# Minibinder mutations against the multiple antibiotic resistance protein MarR

Target, MarR from Enterobacterales (possibly a single domain): MGDKTNVTETDFVDRLIQEWLDTVPTLDLSGLPVIARIVRMSHYISQFVDANFARYNLTIGEFEVLAALARNPDRQLSPKDLQEKILISSGGLSNRINRLENKKYIVRMPDPSDRRGVIVKITPAGRKLTLETVETHVAIEKALIQGLGAEDQDQLAELLKKLILSQKSQLNEKTKSA

Starting binder, 69 residues: QKNLTPKQQNALFIEAFQKIFSIYHKNGFTDDLSPEEKAEVESLLDSLNPKDRKDMEERIKLMLQMGKQ

Predicted starting complex, target first:
Amino acid sequence: MGDKTNVTETDFVDRLIQEWLDTVPTLDLSGLPVIARIVRMSHYISQFVDANFARYNLTIGEFEVLAALARNPDRQLSPKDLQEKILISSGGLSNRINRLENKKYIVRMPDPSDRRGVIVKITPAGRKLTLETVETHVAIEKALIQGLGAEDQDQLAELLKKLILSQKSQLNEKTKSA
Amino acid sequence: QKNLTPKQQNALFIEAFQKIFSIYHKNGFTDDLSPEEKAEVESLLDSLNPKDRKDMEERIKLMLQMGKQ
Repeated sequence: MGDKTNVTETDFVDRLIQEWLDTVPTLDLSGLPVIARIVRMSHYISQFVDANFARYNLTIGEFEVLAALARNPDRQLSPKDLQEKILISSGGLSNRINRLENKKYIVRMPDPSDRRGVIVKITPAGRKLTLETVETHVAIEKALIQGLGAEDQDQLAELLKKLILSQKSQLNEKTKSA
Repeated sequence: QKNLTPKQQNALFIEAFQKIFSIYHKNGFTDDLSPEEKAEVESLLDSLNPKDRKDMEERIKLMLQMGKQ
């Protein structure tokens, strides 16, 4: 029958929880079932994603810059606007721009609205690479979640969205207090 | 035989990866595959150019790591 959805099996995190309770019985581990599994899955996902971007001599951070530019109608953005469109990276944007420019996938241009600023624009070669890369990237993502049925995939996406939004609500309350 | 454009090579690689991933997933990400599954994986690997074959073999190692924990 449908044994593939049996959640009674133990995984690494179940064993980790038990080991901690055996060591310090009074620990409040209520967050660990969720956080540890997100961290472990993030690690596996990163390995496959990084391996796929390496096929194109890209890091995920470099792809994020290219993808943000390729999605923009003008195919150019200031570094400030780029930073706002990049989800994963904190720091290192200048280095990613430098490496992509050296590879001739982007160019820097003077910012017409700010004489001291620059605009980053994707080249035709950069756009072509980005579009080729995204095709294999989404196929990798699809494969990594195929162990869940479509309903479970939708529910997981919704629960992760709720968790993300709860952080924003907490930050908004903190900002109002300051 | 293998005069594929880069786009055709990408499509072949994607198809091979998805099929191989599905085979290992059904087997708990272990190398304990049926003879038919072993033959299918080898056939998919043989369909790739040497660089892409080596790339796919590295991804199989990652799949096997998932099965260990």

The site was almost entirely helical. One stretch of the target presented Arg40, Tyr44, Gln47, Phe48, Asn52, Arg55 and Tyr56, and another ran from Glu132 to Gly147. The starting binder met them with helices 1 and 3, laying Phe17, Phe21, Leu62, Met63 and Met66 around target Phe48, while its Asp52 and Asp55 formed salt bridges with target Arg55.

All structures and binding effects described here were computed, and none was measured. Each round mutated the best design so far, called the reference, and was compared with it.

## Round 1: phenylalanine 13 to leucine

Binder Phe13, in helix 1, rested against target Arg55. Replacing it with leucine was predicted to leave binding about the same, and the starting design remained the reference. Leu13 still lay against Arg55, although the salt bridge from binder Asp55 was lost. A smaller nonpolar side chain apparently sufficed in this setting.

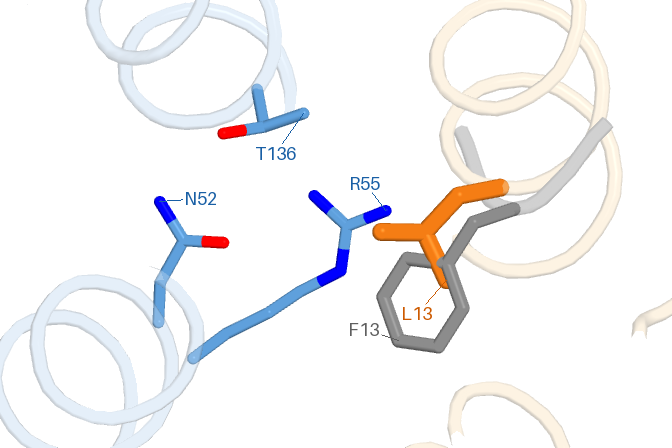
Phenylalanine 13 to leucine near target Asn52, Arg55 and Thr136, with the old side chain gray, the new one orange and target residues blue. Dashes in these pictures mark polar contacts in a single prediction; the text follows the consensus of the predictions, so the two can differ.

## Round 2: phenylalanine 13 to glutamate

The same ring on target Arg55 was exchanged for an acid. The variant performed on a par with the reference in silico and was not kept. Glu13 leaned on Arg55 and formed a salt bridge with it, perhaps compensating for the missing ring. Binder Asp55 also packed against that arginine, while binder Arg59 stopped packing against target Asn52.

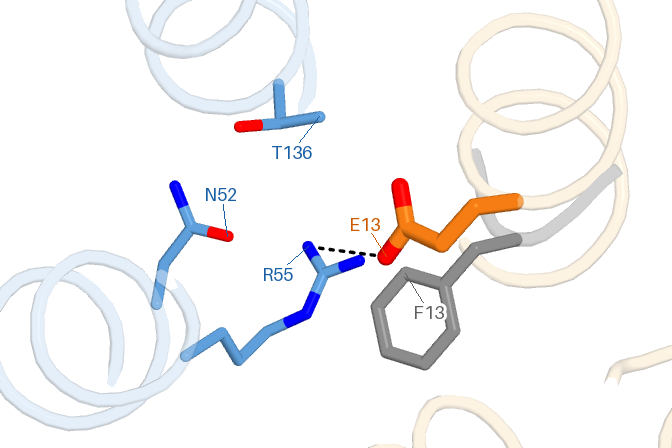
Phenylalanine 13 to glutamate, with target Asn52, Arg55 and Thr136.

## Round 3: glutamine 9 to tyrosine

Binder Gln9, in helix 1, only grazed target Arg55. Tyrosine made no appreciable difference to predicted binding and was dropped. Its ring was just as peripheral, probably too far away to stack on the arginine.

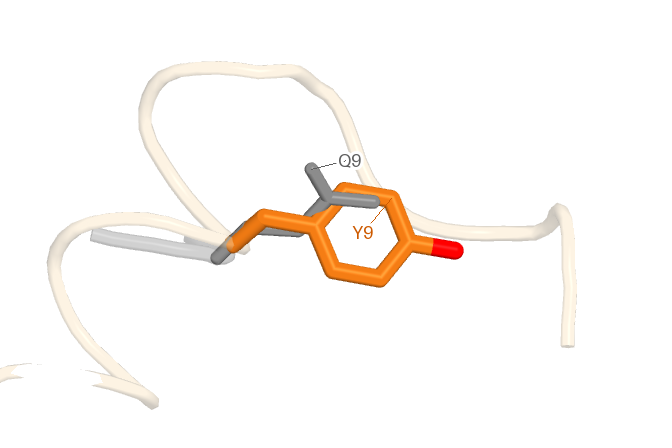
Glutamine 9 to tyrosine, with no target residue near enough to draw.

## Round 4: leucine 62 to phenylalanine

In helix 3, binder Leu62 sat against target Gln47 and Phe48. Predicted binding held steady with phenylalanine, so leucine stayed. The ring touched the same residues, suggesting room for extra bulk but little to gain from it.

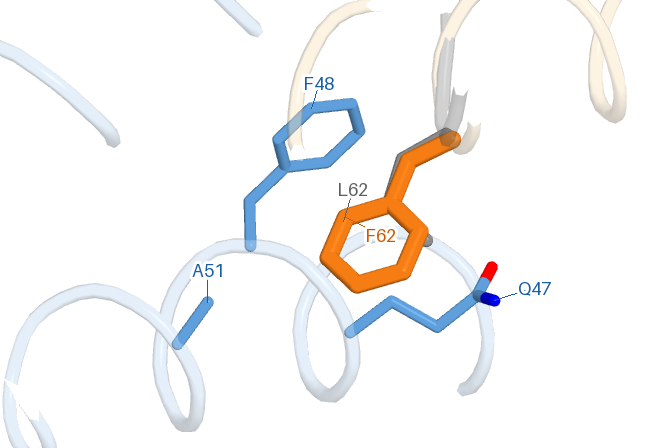
Leucine 62 to phenylalanine beside target Gln47, Phe48 and Ala51.

## Round 5: asparagine 10 to arginine

Binder Asn10, in helix 1, hydrogen-bonded to target Arg55 and Tyr56. The mutation was predicted to strengthen binding, and this variant became the reference.

Arg10 gave up those bonds, packing instead against target Glu132, Glu135 and Thr136 and forming salt bridges with both glutamates. Binder Gln18 also settled against target Ala139. A long, positive side chain probably suited an acidic patch that the short, neutral asparagine had left unused.

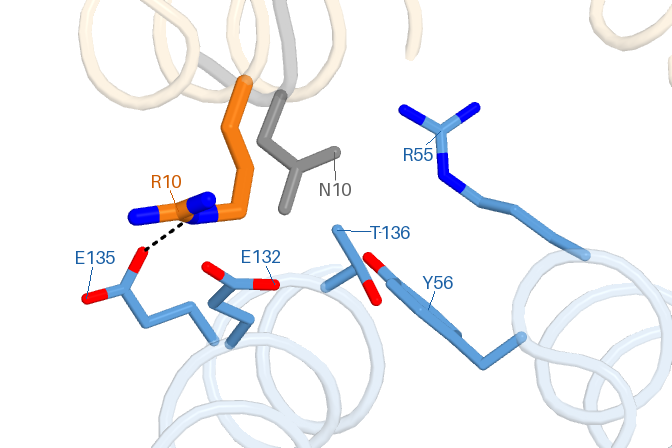
Asparagine 10 to arginine among target Arg55, Tyr56, Glu132, Glu135 and Thr136.

## Round 6: lysine 61 to glutamine

Binder Lys61, in helix 3, had no lasting contact with the target. The glutamine variant roughly matched the reference in silico and was set aside. Gln61 found no partner either, so the charge here seemed to matter little.

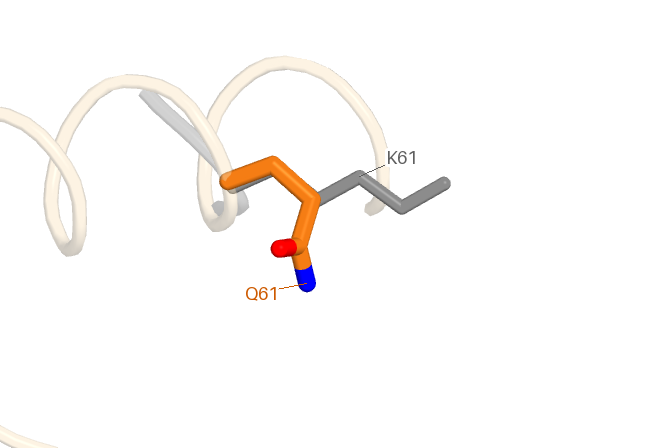
Lysine 61 to glutamine, with no target residue close enough to show.

## Round 7: glutamine 69 to leucine

In the reference, the binder's terminal Gln69 brushed target Phe12, Arg15, Arg40 and Tyr44. Leucine was predicted to impair binding and was rejected. Leu69 packed against Tyr44 and made a backbone hydrogen bond to Arg40, so the contacts did not explain the loss. A polar side chain may simply suit this loop end near the target's arginines.

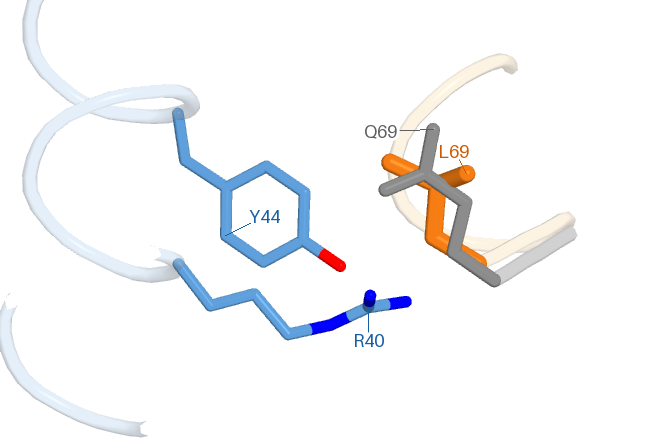
Leucine in place of glutamine 69, beside target Arg40 and Tyr44.

## Round 8: histidine 25 to asparagine

Binder His25, in helix 1, lay against Gly147 in a target loop. With asparagine, predicted binding was essentially unchanged, and the reference stood. Asn25 only skimmed Gly147, which suggested that the histidine's packing had contributed little.

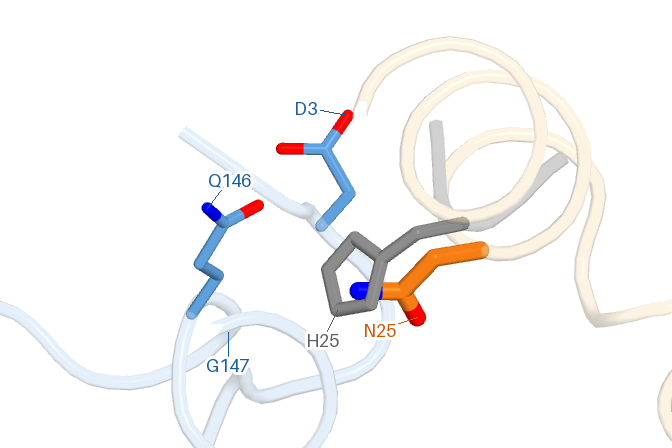
Histidine 25 to asparagine near target Asp3, Gln146 and Gly147.

## Round 9: phenylalanine 13 to leucine

Binder Phe13 still covered target Arg55, and leucine was now introduced alongside Arg10. This variant underperformed severely in silico and was discarded. No reliable bound arrangement emerged, so its contacts could not be read.

The only sequence difference from the round 1 variant was at position 10. Possibly the ring mattered more once Asn10 no longer held Arg55 and Tyr56. Tolerance of a mutation in one background did not carry over to another.

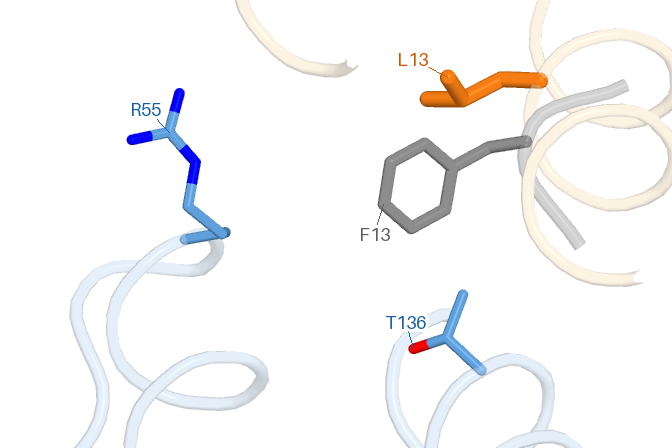
Phenylalanine 13 to leucine, with target Arg55 and Thr136.

## Round 10: methionine 63 to glutamate

Binder Met63, in helix 3, was among the nonpolar side chains surrounding target Phe48. Glutamate was predicted to weaken binding sharply, and methionine was retained. The variant could not be placed on the target with confidence. Burying a carboxylate against an aromatic ring would likely cost it its water without supplying a partner for the charge.

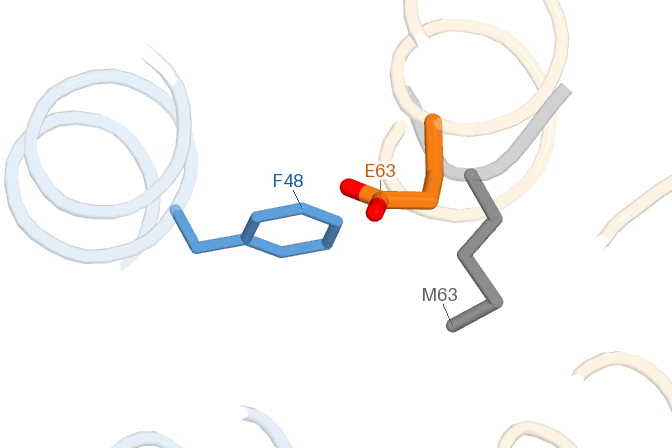
Methionine 63 to glutamate near target Phe48, with the variant overlaid on the earlier design's pose.

## Round 11: leucine 62 to valine

Binder Leu62 spanned target Gln47 and Phe48. The valine variant underperformed in silico and was not adopted. Its binding position was uncertain, leaving no dependable contacts. Since phenylalanine had been tolerated, valine may have been too short to reach the target, and its branching close to the backbone also suits helices less well.

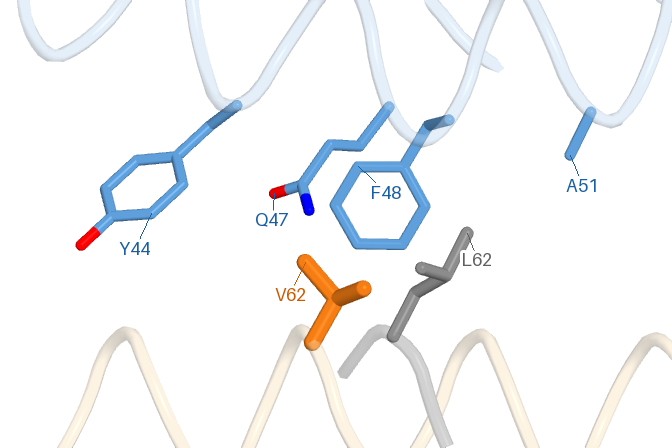
Leucine 62 to valine, with target Tyr44, Gln47, Phe48 and Ala51.

## Round 12: histidine 25 to glutamine

Binder His25 again started out against target Gly147. Glutamine was predicted to improve binding, and it joined Arg10 in the reference.

Gln25 hydrogen-bonded to target Gln146, while binder Gln18 lost a hydrogen bond to the backbone of target Ala139. Asparagine carries the same amide but had brought no gain, so glutamine's extra methylene probably supplied the necessary reach.

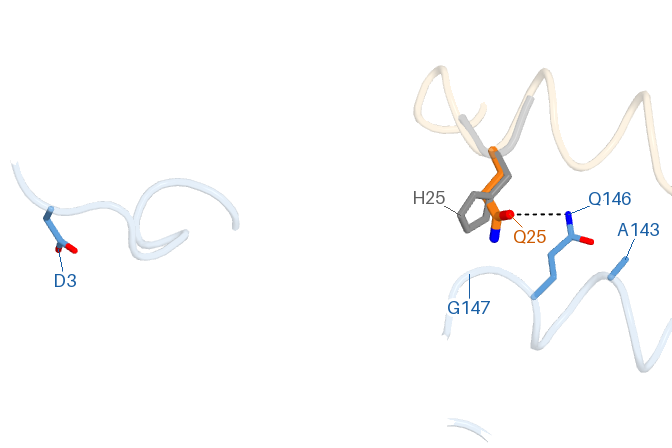
Histidine 25 to glutamine near target Asp3, Ala143, Gln146 and Gly147.

## Round 13: arginine 59 to phenylalanine

Binder Arg59, in helix 3, packed against and hydrogen-bonded to target Asn52, but its positive charge lay close to target Arg55. The phenylalanine variant outperformed the reference by a wide margin in silico and replaced it.

Phe59 nestled among target Phe48, Ala51, Asn52, Arg55 and Ile140, and binder Asp55 gained packing against Arg55. The ring likely both relieved charge repulsion and filled a partly hydrophobic pocket spanning the two stretches of the site.

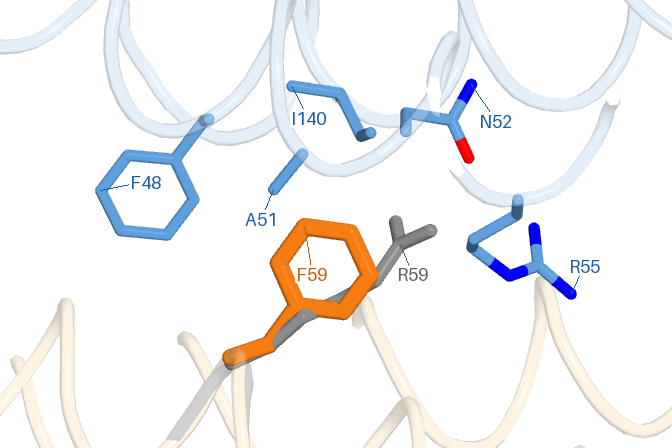
Arginine 59 to phenylalanine among target Phe48, Ala51, Asn52, Arg55 and Ile140.

## Round 14: phenylalanine 59 to asparagine

Binder Phe59 occupied the pocket bounded by target Phe48, Arg55 and Ile140. Asparagine was predicted to weaken binding, so the ring stayed. Asn59 made only glancing contact with Phe48 and Ala51, and binder Ser22 lost its hydrogen bond to target Gln146. Because asparagine is also uncharged, the result suggested that phenylalanine's advantage involved filling space as well as avoiding repulsion.

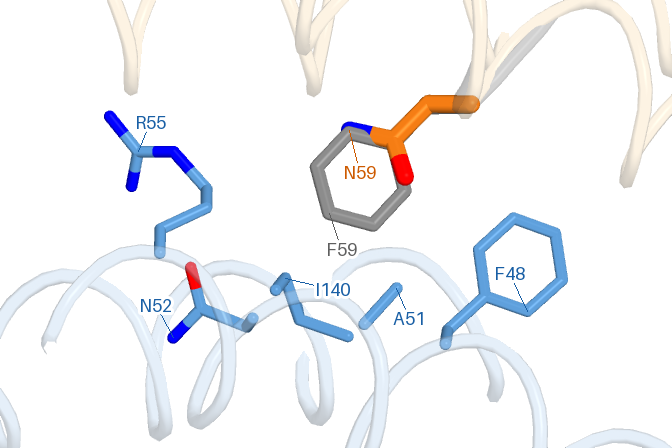
Phenylalanine 59 to asparagine, with target Phe48, Ala51, Asn52, Arg55 and Ile140.

## Round 15: glutamine 18 to leucine

Binder Gln18, in helix 1, was by now only loosely in touch with target Ala139 and Lys142. Leucine left predicted binding much as it was and was not carried forward. Leu18 rested on target Ala143, but this contact was perhaps too small to matter.

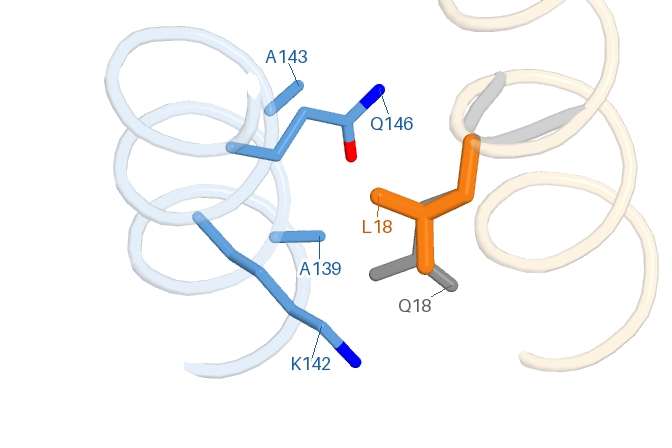
Glutamine 18 to leucine beside target Ala139, Lys142, Ala143 and Gln146.

## Round 16: phenylalanine 13 to alanine

Binder Phe13, lying on target Arg55, was cut back to a methyl group. The mutation was predicted to impair binding greatly and was rejected.

Ala13 had no consistent target contact, and binder Arg10 stopped packing against target Glu135. A new backbone hydrogen bond from binder Gln69 to target Arg40 did not compensate. Together with round 9, this suggested that designs carrying Arg10 relied on the ring's broad contact with Arg55.

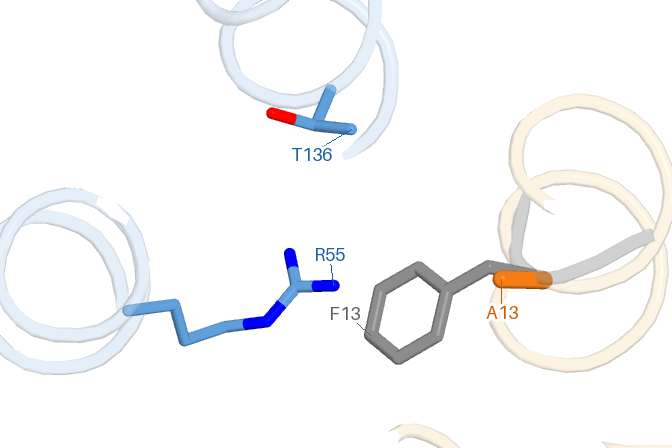
Phenylalanine 13 to alanine, with target Arg55 and Thr136.

## Round 17: lysine 51 to glutamate

Binder Lys51, in helix 3, held a positive charge near target Arg55. Reversing that charge had no clear effect on predicted binding, and the reference was unchanged. Glu51 formed no stable contact, so any repulsion from the flexible lysine had probably been minor.

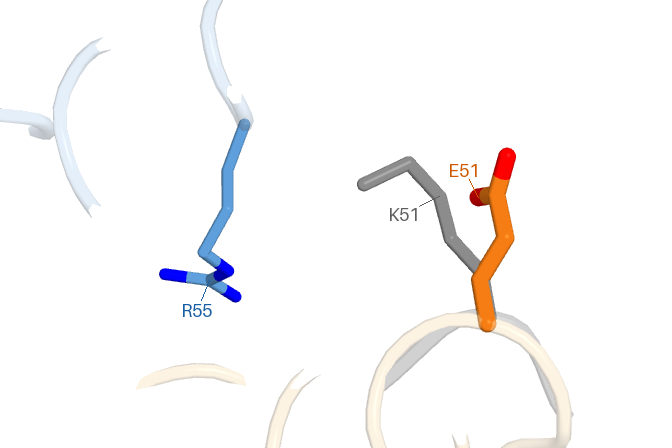
Lysine 51 to glutamate near target Arg55.

## The final design and what the target favors

The best design came from round 13 and far outperformed the start in silico, with a confidently predicted interface. It carried asparagine 10 to arginine, histidine 25 to glutamine and arginine 59 to phenylalanine.

Final binder: QKNLTPKQQRALFIEAFQKIFSIYQKNGFTDDLSPEEKAEVESLLDSLNPKDRKDMEEFIKLMLQMGKQ

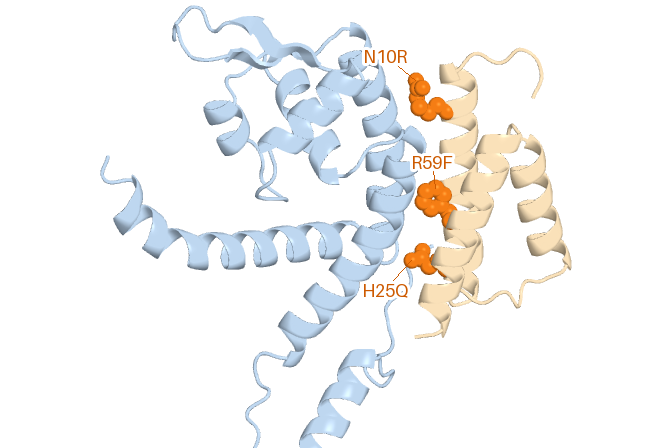
The final complex, with the target pale blue, the binder pale orange and the side chains that differ from the start as orange spheres.

The predictions favored a hydrophobic center around target Phe48, with an aromatic ring at binder position 59, leucine or phenylalanine at 62 and methionine at 63. Binder Ile14, Phe17, Phe21 and Met66 extended this packing but were never varied. Target Arg55 was met by binder Phe13 and by the likewise unvaried acids Asp52 and Asp55. At the edges, the predictions favored arginine at binder position 10 for target Glu132 and Glu135, and glutamine at 25 to reach target Gln146.

They argued against arginine or asparagine at binder position 59, valine at 62, an acid at 63, leucine at 69, and shrinking Phe13 once Arg10 was present. The mutations tried at binder positions 9, 18, 51 and 61 made little predicted difference.